# Side-chain replacements in a minibinder against a bacterial thioredoxin family protein

The target was a bacterial protein of the thioredoxin family. Its binding site centred on a loop bearing methionine and threonine, next to a helix with several nonpolar side chains.

Target sequence: MLKFQILGTGCAKCNNLADNAKEAAETLGEAVEIEKITDLNEIMTFGCMTTPGLAINGQLVSQGKLLKPDQIMKLIKPSAGE

Starting binder, 68 residues: SMRERQRRRLLRLYKKWFRIAKKKGMSPKTLSQFAQIINILENAPPDDDQLDFIGMVLEKLIREVRAQ

Folding the sequences together gives this model.
Amino acid sequence: MLKFQILGTGCAKCNNLADNAKEAAETLGEAVEIEKITDLNEIMTFGCMTTPGLAINGQLVSQGKLLKPDQIMKLIKPSAGE
Amino acid sequence: SMRERQRRRLLRLYKKWFRIAKKKGMSPKTLSQFAQIINILENAPPDDDQLDFIGMVLEKLIREVRAQ
């Protein structure tokens, strides 16, 4: 089970990032739980200084970018192999 | 433009408080947060929503520096 944290204050880019993350996980056949985090203090605790941010299983992997599904897929599986 | 004026104002404030934070010996985490945002403001012009967020982060960081 992958857990995605979408870090942001509810802006359009934050919502689009959540949709793209879900699409990336579905394309890879991964079970995913998506959590939207909108509290400033929580966002900063992840180390995110600009929105939208993406964390995977609590680890910040991107910030300030609206990642496309293909880019998120690379973050889920950065190298070949099962 | 108003966005560019806001960006420059925030950049000046972040640099000022980064110097104060360094002099106070704030944690490496806090100093890294200042440095990271200064780099963002200099090199990747934020949109209006991102500037609002960066402004809220500055308020929190200033309170942390003043509290130490």
């Amino acid at each position: 089970m992958l857990k995605f944290q979408i870090l942001g204050t509810g802006c359009a880019k934050c919502n689009n990032l959540a949709d793209n993350a879900k699409e990336a996980a579905e394309t890879l056949g991964e079970a995913v739980e998506i959590e939207k985090i909108t509290d400033l203090n929580e966002i900063m605790t992840f180390g995110c200084m600009t929105t939208p941010g993406l964390a995977i299983n609590g680890q910040l992997v991107s910030q300030g970018k609206l990642l496309k599904p293909d880019q998120i897929m690379k973050l889920i599986k950065p190298s070949a192999g099962e | 433009s108003m966005r560019e004026r806001q960006r420059r104002r925030l950049l000046r404030l972040y640099k000022k408080w980064f110097r104060i934070a360094k002099k106070k010996g704030m944690s490496p985490k806090t100093l890294s947060q200042f440095a990271q945002i200064i780099n963002i403001l200099e090199n990747a012009p934020p949109d209006d929503d991102q500037l609002d967020f960066i402004g809220m982060v500055l308020e929190k960081l200033i309170r942390e520096v003043r509290a130490q």

All structures, and all judgments of whether binding rose, fell or held, were computed rather than measured. Each round made one replacement in the best design so far, and only improvements were carried forward.

## The target's central loop and its edges

Round 1 tried Q50H in binder helix 3, where the glutamine hydrogen-bonded to the backbone of target T51. This binder was predicted to bind far less avidly than the start. It could not be placed reliably on the target, perhaps because a rigid imidazole could not reproduce the reach and geometry of the amide.

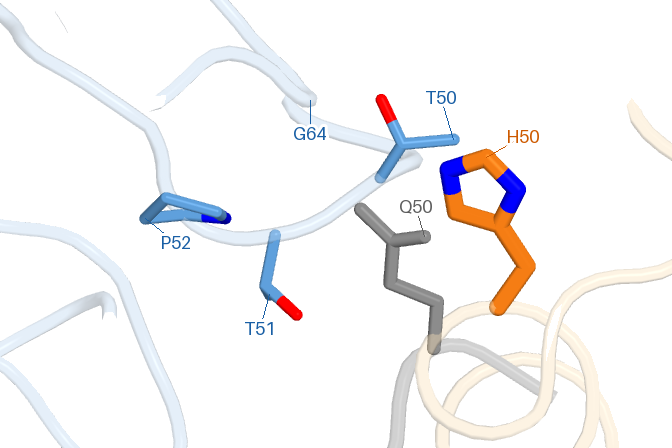
Q50H near target T50, T51, P52 and G64, with the old side chain gray, the new one orange and target residues blue. Dashes in these pictures mark polar contacts in a single prediction; the discussion ignores those that don't recur across predictions.

Round 2 made Q33V in helix 2, where the glutamine lay against target M49. Predicted binding went down. Valine still touched M49, but a short, beta-branched residue may have fitted that surface or the helix less well.

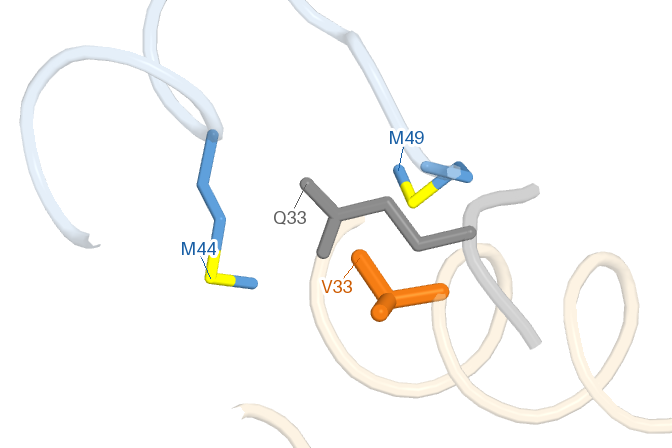
Q33V beside target M44 and M49.

Round 3 tested Q36M, replacing a helix 2 glutamine that touched target M49 and hydrogen-bonded to target Q63. The calculation placed it far below the start. Methionine kept the M49 contact and lost the hydrogen bond, a likely cost that a new bond from binder Q50 to the target's G64 backbone did not offset.

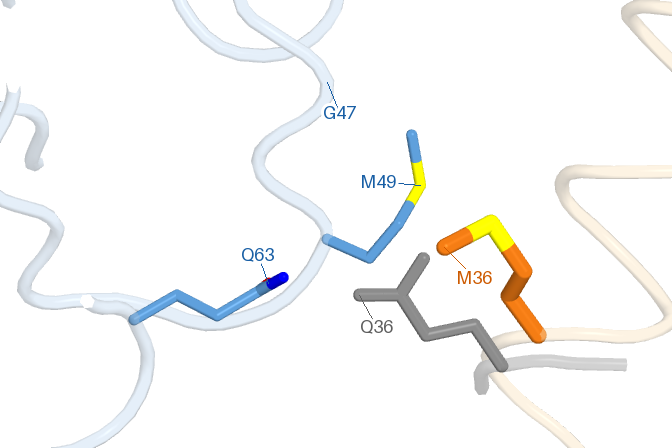
Q36M with target G47, M49 and Q63.

Round 4 shortened that same partner of target M49 and Q63 with Q36N. Expected affinity was compromised. Asparagine touched M49 but made no bond to Q63, suggesting that the amide needed glutamine's length.

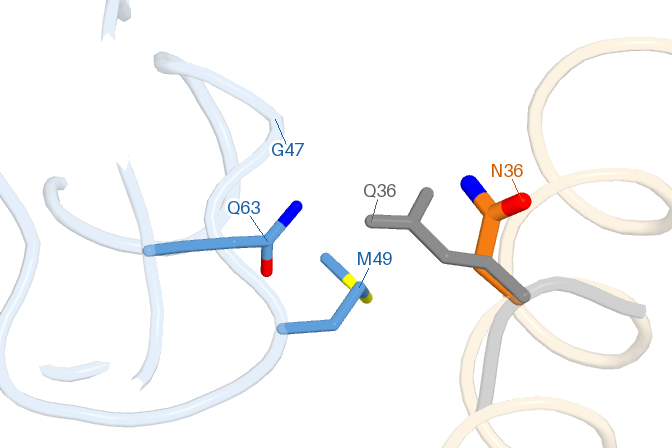
Q36N with target G47, M49 and Q63.

Round 5 introduced D49M early in helix 3, where the aspartate only grazed target C11. The variant was expected to bind much less avidly than the start, and no dependable binding mode emerged. So faint a contact hardly explained this, though aspartate may have stabilized the helix's first turn.

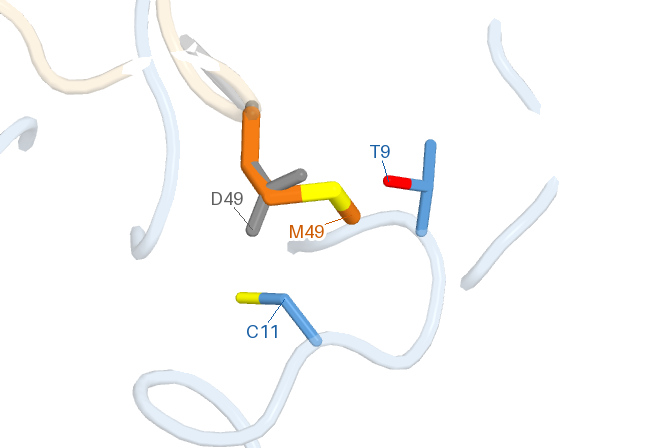
D49M near target T9 and C11.

## The pocket between the target's helix and loop

Round 6 tried F53L in helix 3, where the phenyl ring nestled among target L40, I43, M49, T50 and T51. Computed binding fell steeply. The binder's placement became uncertain, suggesting that leucine, although hydrophobic, could not fill the space of a flat ring.

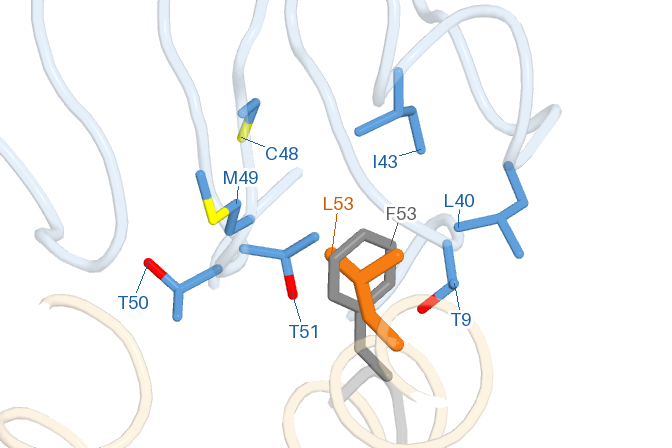
F53L among target L40, I43, M49, T50 and T51.

Round 7 added a hydroxyl to the ring in that pocket with F53Y. The prediction put it below the start. Tyrosine retained the contacts and hydrogen-bonded to the backbone of target C48, but the bond may not have repaid the cost of burying a polar group.

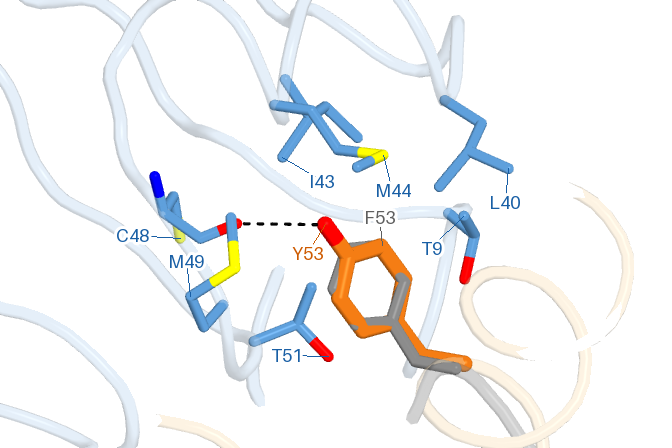
F53Y among target L40, I43, C48, M49 and T51.

Round 8 enlarged the same ring with F53W. Modelled affinity was reduced. Tryptophan reached target T9 and traded its packing against target M49 for a hydrogen bond to that residue's backbone, so the bulkier indole probably had to sit differently.

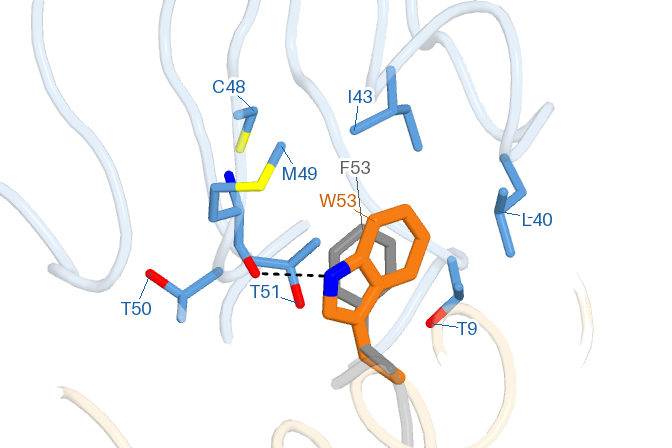
F53W among target T9, L40, I43, M49 and T50.

Round 9 exchanged the pocket's phenylalanine for a flexible chain with F53M. This binder was predicted to hold the target far more weakly than the start. As with leucine, no convincing complex formed, which pointed to a need for aromatic shape.

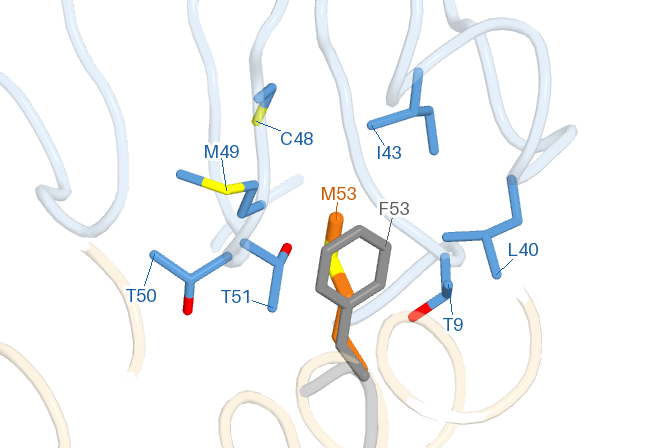
F53M among target L40, I43, M49, T50 and T51.

Round 10 put a small amide in the ring's place with F53N. Predicted binding dropped sharply. The binder found no well-defined position, plausibly because asparagine was both too small and too polar for the pocket.

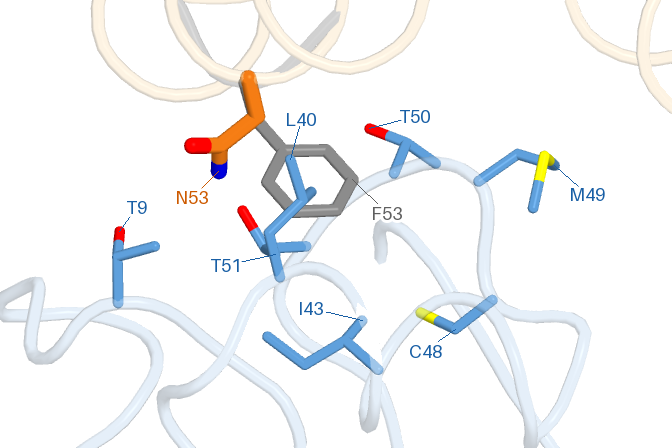
F53N laid onto the earlier design's pose, with target L40, I43, M49, T50 and T51.

## Binder helix 1 and the contact face of helix 3

Round 11 made Y14F in helix 1, at a tyrosine with no lasting target contact. The calculation placed it above the start, making it the best design so far. Phenylalanine also stayed off the target, while binder Q50 gained a hydrogen bond to the target's G64 backbone. Removing the hydroxyl may have improved the binder's internal packing, although the contacts did not establish that.

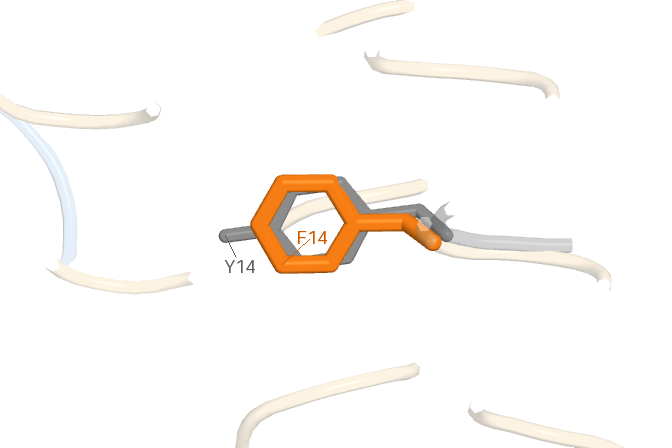
Y14F, with no target residue close enough to be drawn.

Round 12 added F53G to the Y14F design, removing a ring that touched target T9, L40, I43, M49, T50 and T51. Expected affinity was severely compromised. No reliable arrangement remained, presumably because glycine left the pocket empty and loosened the helix.

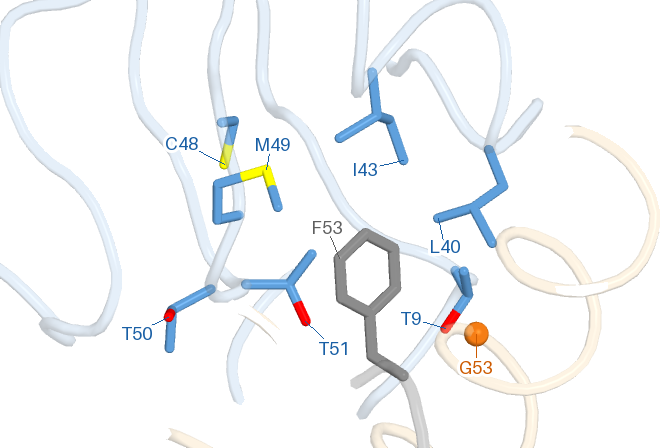
F53G among target T9, L40, I43, M49, T50 and T51.

Round 13 tested L61F, farther along helix 3, where leucine rested on target M44. The variant was predicted to bind far less avidly than the Y14F design. Phenylalanine still met M44, so the contacts left the loss unexplained; crowding by the ring was one possibility.

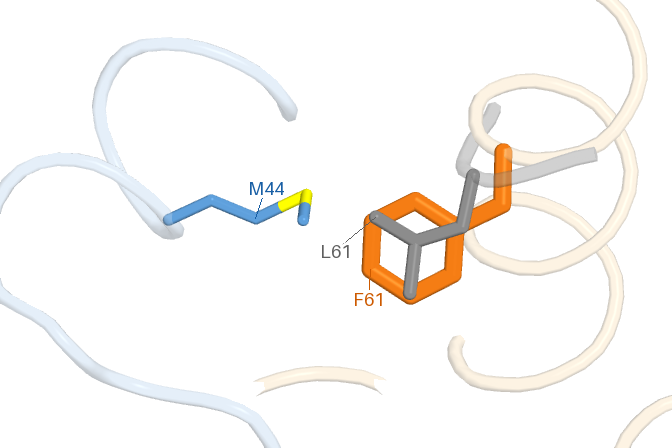
L61F beside target M44.

## Side chains around target M49, T51 and C11

Round 14 trimmed the glutamine lying against target M49 with Q33A. Computed binding declined. Alanine kept that contact, while binder Q36 gained a hydrogen bond to target Q63 and binder Q50 lost its bond to target G64. Together with valine's result, this suggested that a longer side chain helped seat helix 2.

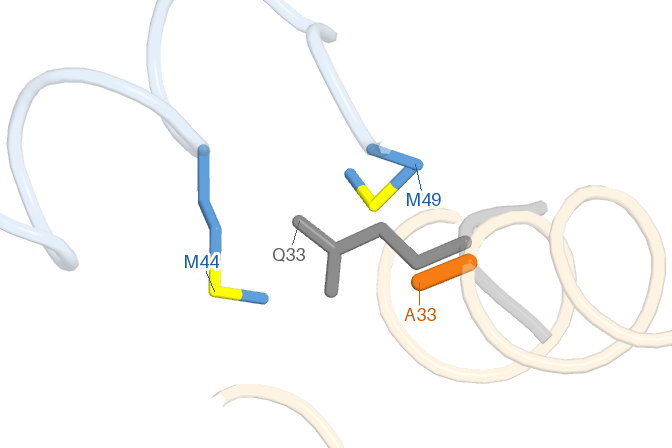
Q33A beside target M44 and M49.

Round 15 tried Q50N, shortening the glutamine that bonded to the backbones of target T51 and G64. The prediction ranked it below the Y14F design. Asparagine kept the T51 bond and touched target T50, but the G64 bond disappeared, as did the contact between binder D49 and target C11. The shorter amide seemed only a partial substitute.

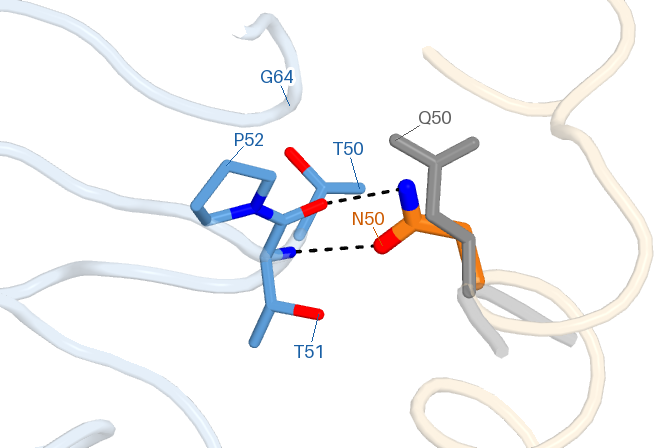
Q50N near target T50, T51, P52 and G64.

Round 16 made D49N, neutralizing the aspartate that leaned on target C11. Modelled affinity was diminished. Asparagine had no persistent target contact. Both replacements at this position removed a negative charge, which may have mattered near the start of the helix.

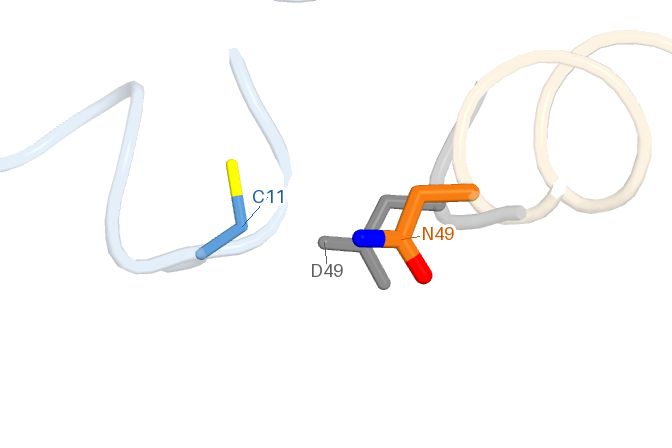
D49N near target C11.

Round 17 introduced I37T in helix 2, where isoleucine pressed against target M49. This binder was expected to bind far more avidly than the Y14F design, so Y14F+I37T became the best design so far. Threonine only brushed M49, so added contact was not the explanation. The smaller, more polar side chain may have given the methionine room to settle among its other partners.

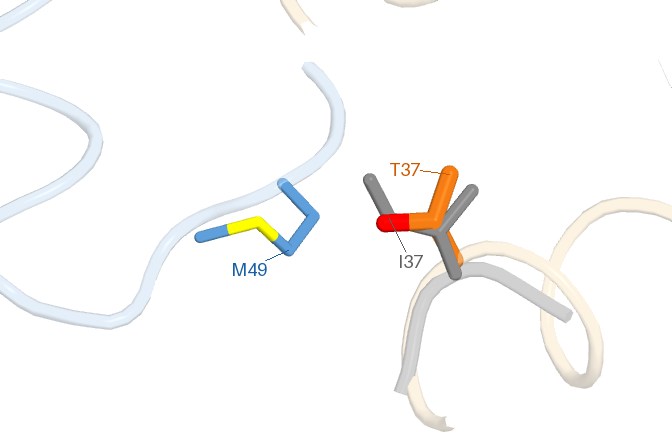
I37T beside target M49.

## The rim around target M44

Round 18 added K29R to Y14F+I37T, at a helix 2 lysine with no consistent target contact. Predicted binding stayed about the same, and lysine was kept. Arginine hydrogen-bonded to the backbone of target T45, but at the rim, competition from water probably left little net benefit.

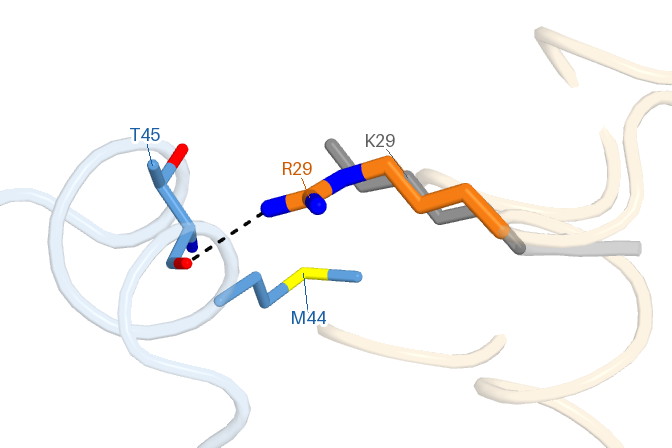
K29R near target M44 and T45.

Round 19 tested L61K, replacing the leucine that rested on target M44. The calculation placed it far below Y14F+I37T. Lysine still touched M44, and binder K60 gained a hydrogen bond to target N41. A charge probably suited this nonpolar spot poorly, and the phenylalanine result suggested that shape mattered too.

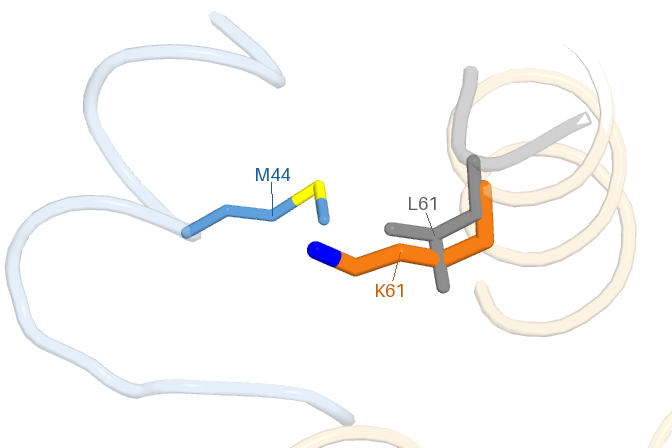
L61K beside target M44.

## What the target wants from a binder

The best design overall was Y14F+I37T, predicted to bind far better than the start, with a confidently modelled interface.

Final sequence: SMRERQRRRLLRLFKKWFRIAKKKGMSPKTLSQFAQTINILENAPPDDDQLDFIGMVLEKLIREVRAQ

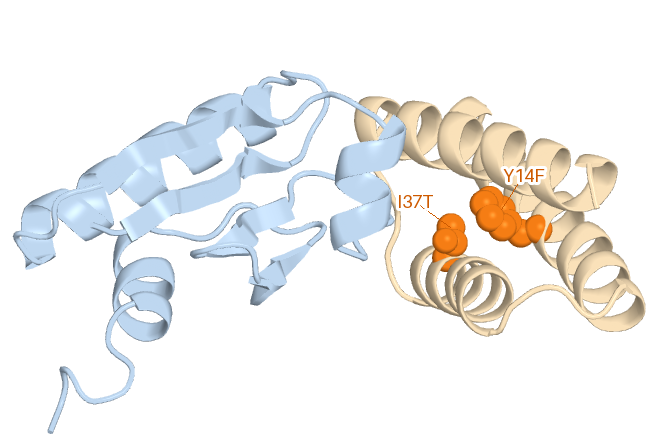
The final complex, with the target pale blue, the binder pale orange and the Y14F and I37T side chains as orange spheres.

The predictions favored phenylalanine at binder position 53, in the pocket lined by target T9, L40, I43 and M49 through T51. Other aromatics cost predicted affinity, and every nonaromatic residue tried cost much more. They also favored glutamine at binder positions 33, 36 and 50. In the final model Q33 and Q36 lay against target M49, Q36 bonded to the target's G47 backbone rather than Q63, and Q50 bonded to the target's T51 backbone.

Around that core, the preferred binder residues were aspartate at 49, leucine at 61, threonine over isoleucine at 37 and, away from the interface, phenylalanine over tyrosine at 14. Binder D47 formed a salt bridge with target K13, and binder I40, I54, M56, V57 and K60 added packing, but none of these was varied.

The predictions argued against shortening the glutamines or removing their amides, neutralizing position 49, and putting a ring or a positive charge at 61. They also gave little reason to value a new hydrogen bond for its own sake, since those made by binder Y53, W53 and R29 brought no gain in predicted binding.